The target is a bacterial antibiotic biosynthesis monooxygenase.

Target sequence: MILRAWTGRIRTADEAEYAAYIEATGGREYLATPGCLGWQMIFRDLGDGTSEVSTLSWWTGMDAIHGFAGPEPERAVYYPEDDRFLLDRPPQVRHHRVVAGALPTGG

Starting antibody Fv: VH: QVQLVQSGAEVKKPGASVKVSCKASGYTFAPMYIHWVRQAPGQGLEWMGRILYVLGWTKYAPRLQDRVTMTRDTSTSTVYMELSSLRSEDTAVYYCARFPIRPRQKDYWGQGTTVTVSS VL: DVVMTQSPLSLPVTLGQPASISCKSSQSLLDKYGGTKLNWFQQRPGQSPRRLIYKVSKRDSGVPDRFSGSGSGTDFTLKISRVEAEDVGVYYCMQSTYDPYTFGQGTRLEIK

Structure prediction before any mutation:
């Protein structure tokens, strides 16, 4: 199992709109891609009017990730309105071998 | 496989409105813009605007923004372009188009819809 | 609006010879990330347009490698290394760095 982690930076005021945008774009494509096991989006307020945002997605293996991201999986997958929100680019995408853990219950 | 199929030709009088449809297949999970581009007879291409299909977010060319409305119906995989207060200079072929966002994709264009505005 | 100016507007070319089309923008097309969204479209007689080039120099899927794009800032060029009969049509540049997207006037390529 592989964790794909993408991290970017946006204006804090945009968090709600950006979350809805990513859920409708990247989130929808995660759920539609064979081998994607789940995903989450997380924010961290940086205190300077900007926020760090990450998408975390879990995959059966790198073959499934290639099906989502293409032949250069370390490059971010971009969507049409990304330039409106992202303050930096390209954010680095990292892949992690998942070796242990338990998910929180309830929500 | 993505295909864009547009509604048929229309003849309108000045001051009327026209609504052109563009139906897509195979893009239920393709969060992309649909663009509208028109071409008057013997003339070049003019970008009219775009709609982000999944959210309904629109952007219109300023020259047309008072007369153009773009909408979508996610239950039928269809986008619409409506142009009101038609003038003779709105006579054109109207295209919908989807431009690729990933390396192995290509652009797709509708077949075009001829709109003729004549008194 | 960004004005896109193409030259020439009519381009007669002998089969097998190179062709070059210029596109100039009224302002720099460089975005905040250092990228440039300059596109080239082809419209063959009686057909819908087709995108050939995006981001100045990247070919779309299925576009022959005899087509190449180059340029930066305000000056851009589409080159066809060896013109074939199927290349007849009108070529448009379009910028999509800024809203509204704007096309050049078109260049009609013909075989002489």
């Amino acid at each position: 199992m592989i964790l794909r982690a993408w991290t970017g930076r946006i204006r804090t005021a945009d968090e709600a709109e950006y979350a809805a945008y990513i859920e409708a774009t990247g989130g929808r494509e995660y759920l539609a891609t064979p081998g994607c096991l789940g995903w989450q989006m997380i924010f961290r307020d940086l205190g300077d009017g900007t926020s760090e945002v990450s998408t975390l997605s879990w995959w059966t293996g790198m073959d499934a990730i290639h099906g989502f991201a293409g032949p250069e999986p370390e490059r971010a997958v971009y969507y049409p309105e990304d330039d409106r929100f992202l303050l930096d680019r390209p954010p680095q995408v990292r892949h992690h071998r998942v070796v242990a853990g338990a998910l929180p219950t309830g929500g | 496989q993505v295909q864009l199929v547009q509604s048929g030709a229309e003849v309108k009088k000045p001051g009327a409105s026209v609504k052109v449809s563009c139906k897509a297949s195979g893009y239920t999970f393709a969060p992309m813009y649909i663009h509208w581009v028109r071409q008057a007879p013997g003339q070049g291409l003019e970008w009219m605007g775009r709609i982000l299909y999944v959210l309904g977010w629109t952007k219109y060319a300023p020259r047309l923004q008072d007369r153009v409305t773009m909408t979508r119906d996610t239950s039928t995989s269809t986008v619409y372009m409506e142009l009101s207060s038609l003038r003779s200079e709105d006579t054109a072929v109207y295209y919908c188009a989807r431009f690729p966002i990933r390396p192995r994709q290509k652009d797709y264009w509708g077949q075009g819809t001829t709109v003729t505005v004549s008194s | 609006d960004v004005v896109m100016t193409q030259s020439p507007l009519s381009l007669p070319v002998t089969l097998g010879q190179p062709a070059s089309i210029s596109c100039k923008s009224s302002q720099s097309l460089l975005d905040k990330y250092g990228g440039t969204k300059l596109n080239w479209f082809q419209q063959r007689p009686g057909q819908s347009p087709r995108r050939l080039i995006y981001k100045v120099s990247k070919r779309d899927s299925g576009v022959p490698d005899r087509f190449s794009g180059s340029g930066s800032g305000t000056d851009f060029t589409l080159k066809i290394s060896r013109v074939e009969a199927e290349d007849v049509g009108v070529y448009y540049c379009m910028q999509s760095t800024y809203d509204p997207y704007t096309f050049g006037q078109g260049t009609r390529l013909e075989i002489k």

All structures and binding outcomes here are computed predictions, not measurements.

Trial 1 changes HC leucine 52 to aspartate and HC arginine 102 to lysine. (HC and LC mark the antibody's heavy and light chains, each numbered sequentially; unmarked residue numbers are the target's.) The leucine rests against Tyr21 and Pro80, while the arginine forms a salt bridge with Glu29 and hydrogen bonds with Tyr79 and the Phe68 backbone. The result is predicted to be a far looser binder than the starting design, which remains the incumbent. No reliable pose emerges to explain why.

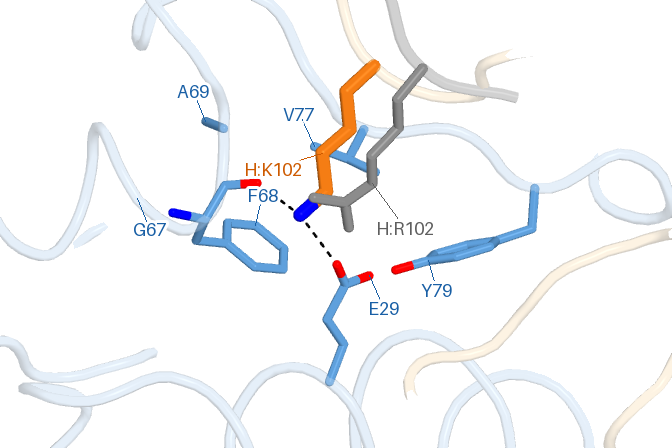
HC arginine 102 to lysine near Glu29, Phe68 and Tyr79, with the old side chain gray, the new one orange and target residues blue. Only one of the repeated predictions is pictured each time, with dashes for its possible hydrogen bonds; some don't hold up in repeat predictions, and the text doesn't count them.

Trial 2 changes HC alanine 30 to lysine and HC arginine 104 to tryptophan. The alanine has no lasting contact, and the arginine only grazes Pro71. The pair seems to enhance predicted affinity, and both substitutions carry forward. The lysine stays free, but the tryptophan lies along Gly67 through Gly70 and hydrogen bonds to the Gly67 backbone. The pose also shifts: HC Met32 replaces HC Pro31 against Thr25 and Glu29, and HC Arg50 pairs with Glu81. Any of these contacts may contribute.

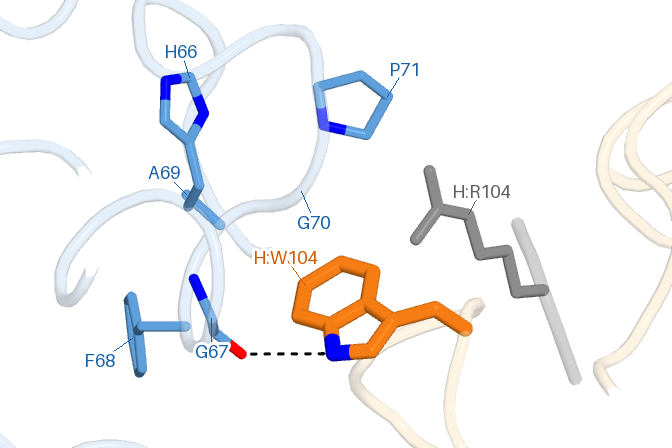
HC arginine 104 to tryptophan, beside His66 through Pro71.

Trial 3 changes HC leucine 52, which touches Tyr21, to tyrosine. With this substitution, the modelled association deteriorates sharply. No convincing pose is found; possibly the ring is too large for the space beside this target helix.

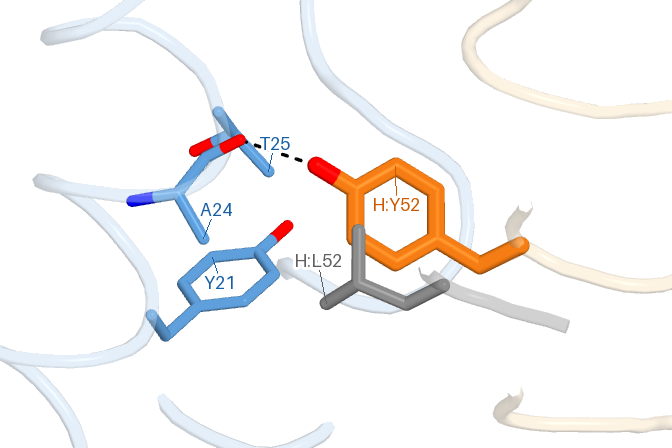
HC leucine 52 to tyrosine, near Tyr21, Ala24 and Thr25.

Trial 4 changes HC lysine 59 to histidine and HC arginine 102 to glutamine. The lysine has no steady partner, while the arginine pairs with Glu29 and touches Phe68 and Val77. This variant's predicted binding falls far below the incumbent's. In a shifted pose, the histidine brushes Glu81 and the glutamine bonds to the Tyr78 backbone. HC Lys30 now pairs with Glu29, but losing the salt bridges of HC Arg102 and HC Arg50 probably costs more.

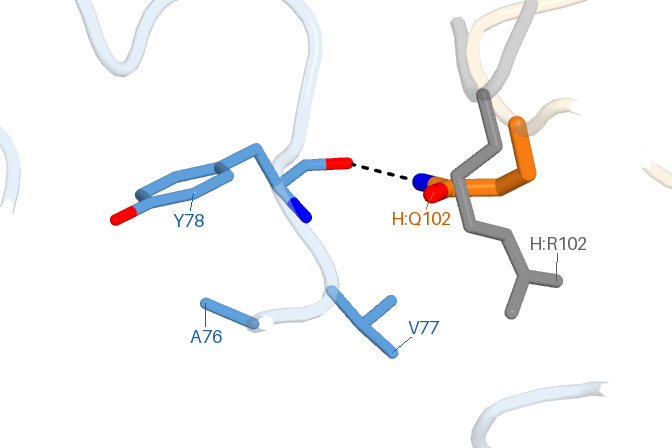
HC arginine 102 to glutamine near Ala76, Val77 and Tyr78, with the old binder overlaid on the new pose.

Trial 5 changes LC glycine 35, which makes no stable contact, to tyrosine. In the presence of the tyrosine, computed binding appears enhanced, and it joins the incumbent. The new residue lies against Arg75 and Tyr78 and hydrogen bonds to the Ala76 backbone. It likely helps by reaching a loop that glycine, lacking a side chain, leaves uncovered.

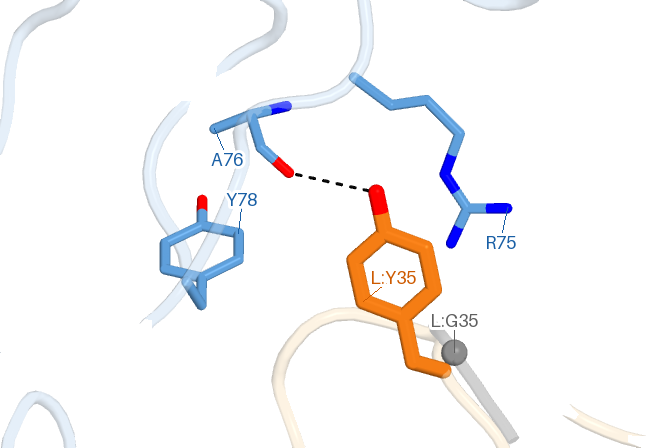
LC glycine 35 to tyrosine, with Arg75, Ala76 and Tyr78.

Trial 6 changes LC tyrosine 101, which just skims Pro80, to aspartate. The resulting antibody is expected to bind more loosely than the incumbent. The aspartate finds no partner, and LC Lys32 and LC Tyr33 lose contacts with the loop around Leu86. This suggests that the old ring supports the interface indirectly.

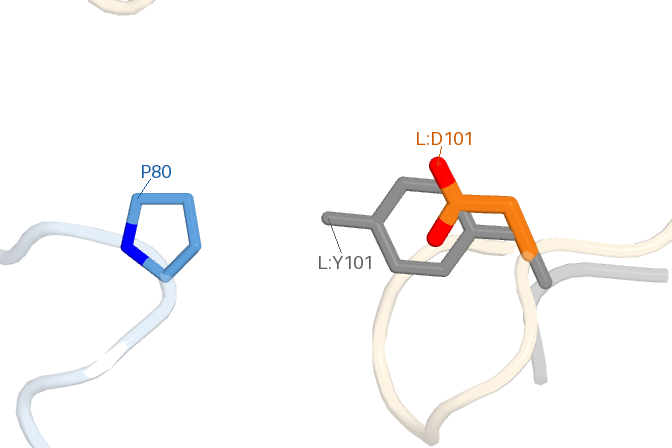
LC tyrosine 101 to aspartate, near Pro80.

Trial 7 changes HC lysine 30 to glycine and HC tyrosine 33 to threonine. The lysine grazes Arg28; the tyrosine covers Pro80 and Glu81, hydrogen bonding to the latter. These substitutions seem to diminish predicted affinity greatly. Threonine keeps the bond but loses the packing, and HC Met32 lets go of Thr25, Glu29 and Tyr79. The missing ring, a more flexible loop, or both could be responsible.

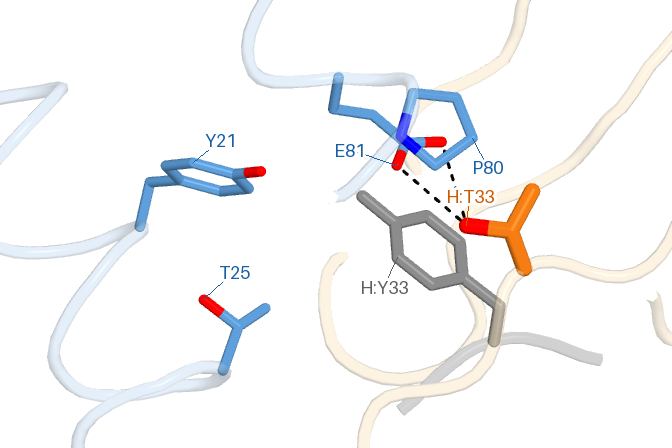
HC tyrosine 33 to threonine, near Pro80 and Glu81.

Trial 8 changes the same HC tyrosine 33 to phenylalanine, and HC tryptophan 104, which rests on Gly67 and Phe68, to glutamine. With both, the modelled association weakens. Phenylalanine preserves the packing on Pro80 and Glu81 but has no hydroxyl for the hydrogen bond, while glutamine makes no lasting contact. Either loss could matter.

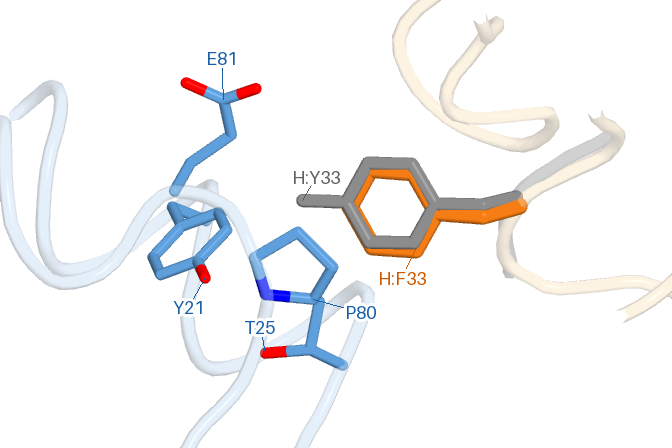
HC tyrosine 33 to phenylalanine, near Pro80 and Glu81.

Trial 9 changes HC proline 31, now without a steady contact, to aspartate, and HC arginine 102, the partner of Glu29, to tryptophan. The variant's computed binding underperforms the incumbent's by a wide margin. The aspartate gains a salt bridge to Arg28, and the tryptophan retains much of the arginine's packing. However, a neutral ring cannot balance the charge of Glu29, and HC Met32 again disengages, which together may outweigh the gains.

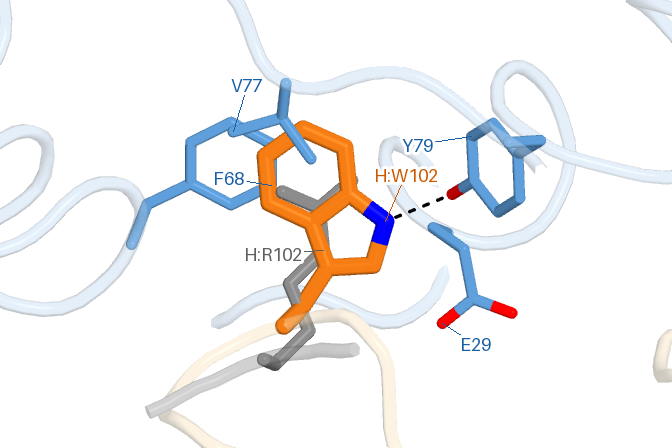
HC arginine 102 to tryptophan, among Glu29, Phe68, Val77 and Tyr79.

Trial 10 changes HC tryptophan 104 to phenylalanine and LC lysine 32 to arginine. The tryptophan touches Gly67 and Phe68; the lysine pairs with Asp83 and bonds to the Leu86 backbone. In their place, the new residues appear to enhance predicted binding, and both are kept. Arginine preserves the lysine's interactions, phenylalanine stays on Gly67, and HC Pro103 settles against Phe68, Ala69 and Gly70. The smaller ring may let its neighbor approach, although neither substitution is tested alone.

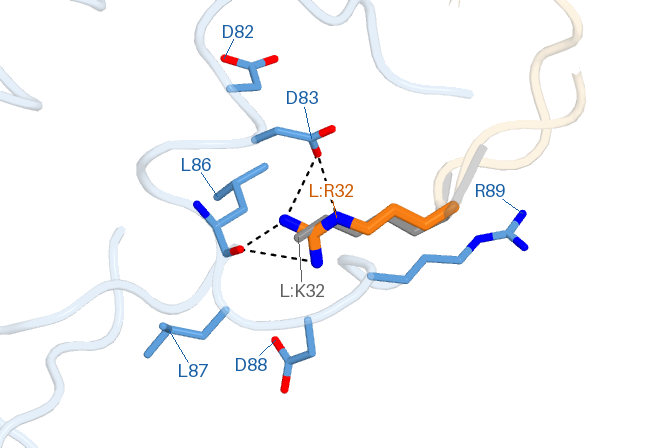
LC lysine 32 to arginine, near Asp83 and Leu86.

Trial 11 changes HC leucine 55 to valine and HC arginine 102 to lysine. The leucine spans Ala20, Tyr21 and Ala24, and the arginine holds Glu29 and Phe68. The result is modelled as a far looser binder than the incumbent. Valine scarcely reaches the alanines, while lysine bonds to Thr33 and loses the Glu29 salt bridge despite its positive charge. Reach and geometry may matter even in conservative substitutions.

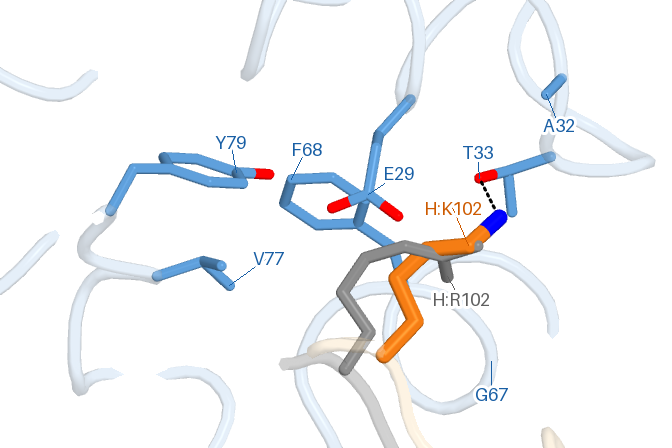
HC arginine 102 to lysine, near Glu29, Thr33 and Phe68.

Trial 12 changes LC tyrosine 33 to phenylalanine and LC tyrosine 101 to methionine. The former nestles among Tyr78, Asp83, Leu86 and Pro90, hydrogen bonding to Asp83 and, through its backbone, Arg89; the latter skims Pro80. The pair seems to diminish computed affinity. Phenylalanine keeps the packing without those bonds, and methionine has no stable contact. The lost bonds are a plausible cause, but replacing LC Tyr101 alone is also unfavorable in trial 6.

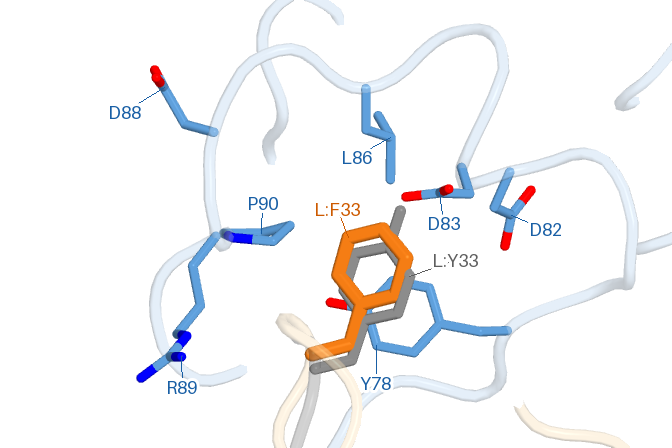
LC tyrosine 33 to phenylalanine, among Tyr78, Asp83, Leu86 and Pro90.

Trial 13 changes HC leucine 52, still against Tyr21, to isoleucine. With this isomer, the predicted association deteriorates. Isoleucine touches Tyr21 and also Glu81, but HC Trp57 loses its own contact with Glu81. Taken with the tyrosine variant, this suggests a site sensitive to shape as well as hydrophobicity.

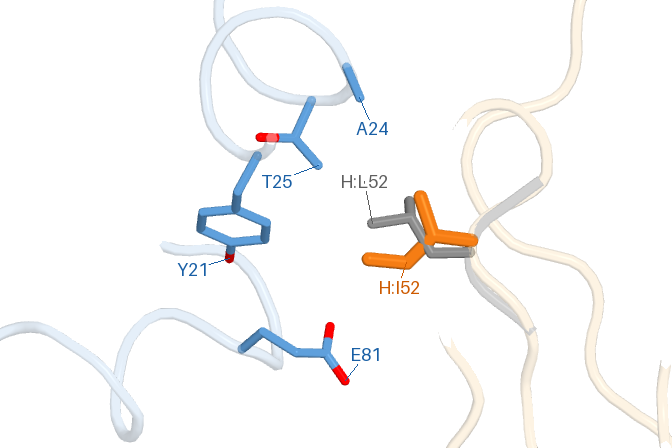
HC leucine 52 to isoleucine, near Tyr21 and Glu81.

Trial 14 changes HC tyrosine 33 to threonine and HC tryptophan 57 to phenylalanine. The tyrosine sits on Pro80 and Glu81, and the tryptophan spans Glu17, Tyr21, Glu81, Arg84 and Phe85. This variant's expected binding trails the incumbent's badly. Its pose is too uncertain to interpret, though shrinking both aromatics plausibly removes much of the packing around Glu81.

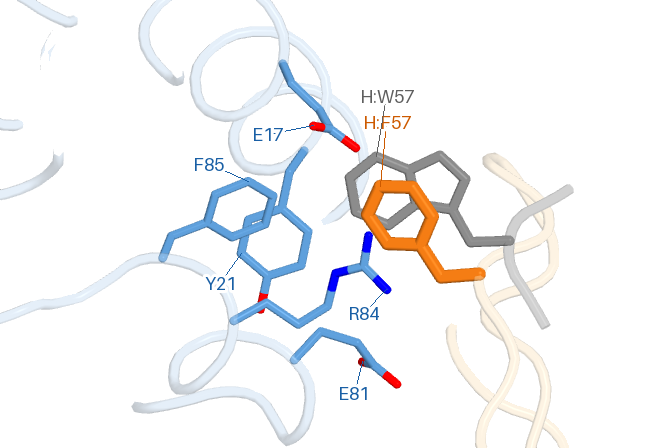
HC tryptophan 57 to phenylalanine, among Glu17, Tyr21, Glu81, Arg84 and Phe85.

Trial 15 changes LC tyrosine 33, seated by Asp83 and Leu86, to asparagine, and LC tyrosine 98, which lacks a steady contact, to lysine. In the presence of both, modelled binding appears diminished. Asparagine touches Tyr78 and bonds to Arg89 but gives up Asp83, Leu86 and Pro90, while the lysine stays unengaged. LC Tyr35 also slips off Tyr78, so the lost ring may help organize its loop.

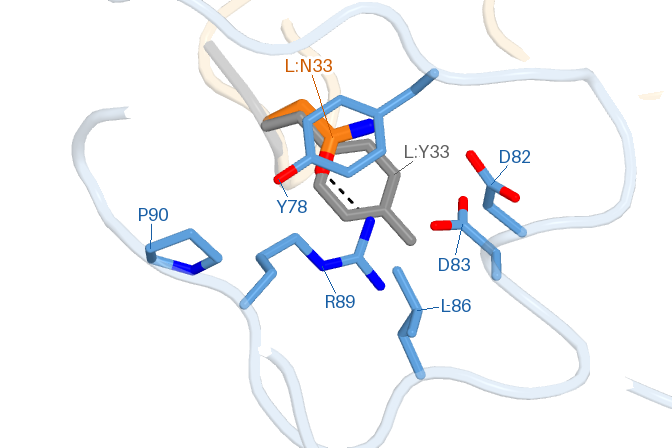
LC tyrosine 33 to asparagine, near Tyr78, Asp83 and Arg89.

Trial 16 changes HC lysine 30 to histidine and HC arginine 50 to glycine. The lysine brushes Arg28, while the arginine leans on Pro80 and forms a salt bridge with Glu81. The resulting antibody is predicted to bind much more loosely than the incumbent. Histidine only grazes Glu29, glycine replaces none of the arginine's contacts, and the pose shifts, with HC Pro31 displacing HC Met32. The lost salt bridge is a likely contributor.

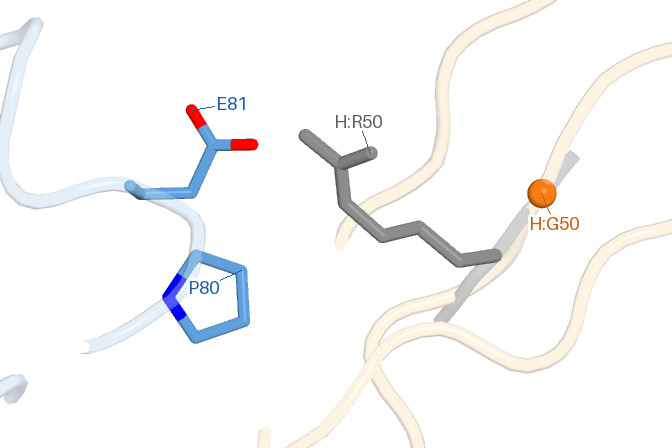
HC arginine 50 to glycine, near Pro80 and Glu81.

Trial 17 changes HC methionine 32 to serine and LC tyrosine 33 to aspartate. The methionine touches Thr25, Glu29 and Tyr79, and the tyrosine occupies its niche beside Asp83. The pair seems to diminish predicted affinity severely. Serine no longer reaches Glu29, and aspartate pairs with Arg89 but sits close to the negative Asp83. Repulsion and lost packing probably outweigh the new salt bridge.

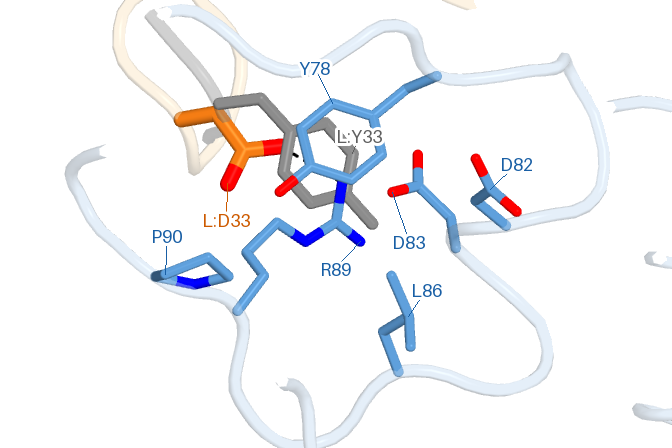
LC tyrosine 33 to aspartate, near Asp83 and Arg89.

The best design is the incumbent from trial 10, predicted to bind far better than the start. It carries HC alanine 30 to lysine, HC arginine 104 to phenylalanine, LC lysine 32 to arginine and LC glycine 35 to tyrosine.

Final sequence: VH: QVQLVQSGAEVKKPGASVKVSCKASGYTFKPMYIHWVRQAPGQGLEWMGRILYVLGWTKYAPRLQDRVTMTRDTSTSTVYMELSSLRSEDTAVYYCARFPIRPFQKDYWGQGTTVTVSS VL: DVVMTQSPLSLPVTLGQPASISCKSSQSLLDRYGYTKLNWFQQRPGQSPRRLIYKVSKRDSGVPDRFSGSGSGTDFTLKISRVEAEDVGVYYCMQSTYDPYTFGQGTRLEIK

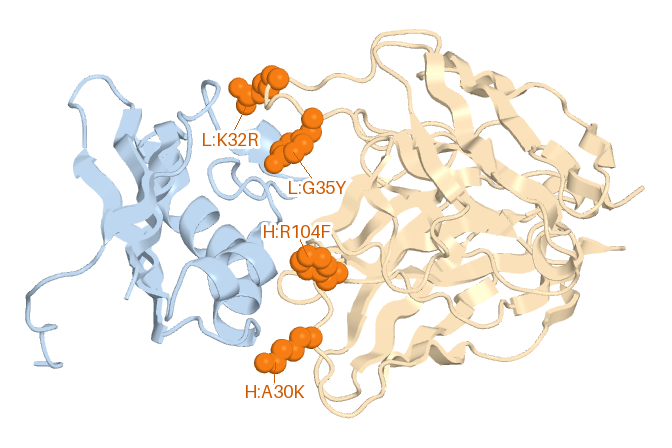
The final complex, with the target pale blue, the binder pale orange and side chains that differ from the start as orange spheres.

Against this target, the predictions favor arginines facing its acidic residues: HC Arg102 at Glu29, HC Arg50 at Glu81 and LC Arg32 at Asp83, where lysine makes the same contacts. Along the helix from Glu17 to Glu29, they favor well-fitted hydrophobic side chains, namely HC Met32, HC Leu52, HC Leu55 and HC Trp57. The target's loops suit tyrosines that both pack and hydrogen bond, at HC 33, LC 33 and LC 35, with another aromatic at HC 104 beside Gly67.

The predictions disfavor reshaping HC Leu52, replacing HC Arg102, trading interface rings for small polar residues, placing negative charge beside Asp83, and treating LC Tyr101 as expendable. Only HC 52, LC 35 and LC 101 are tested by single substitutions, so the other preferences are inferences from paired changes and modelled contacts.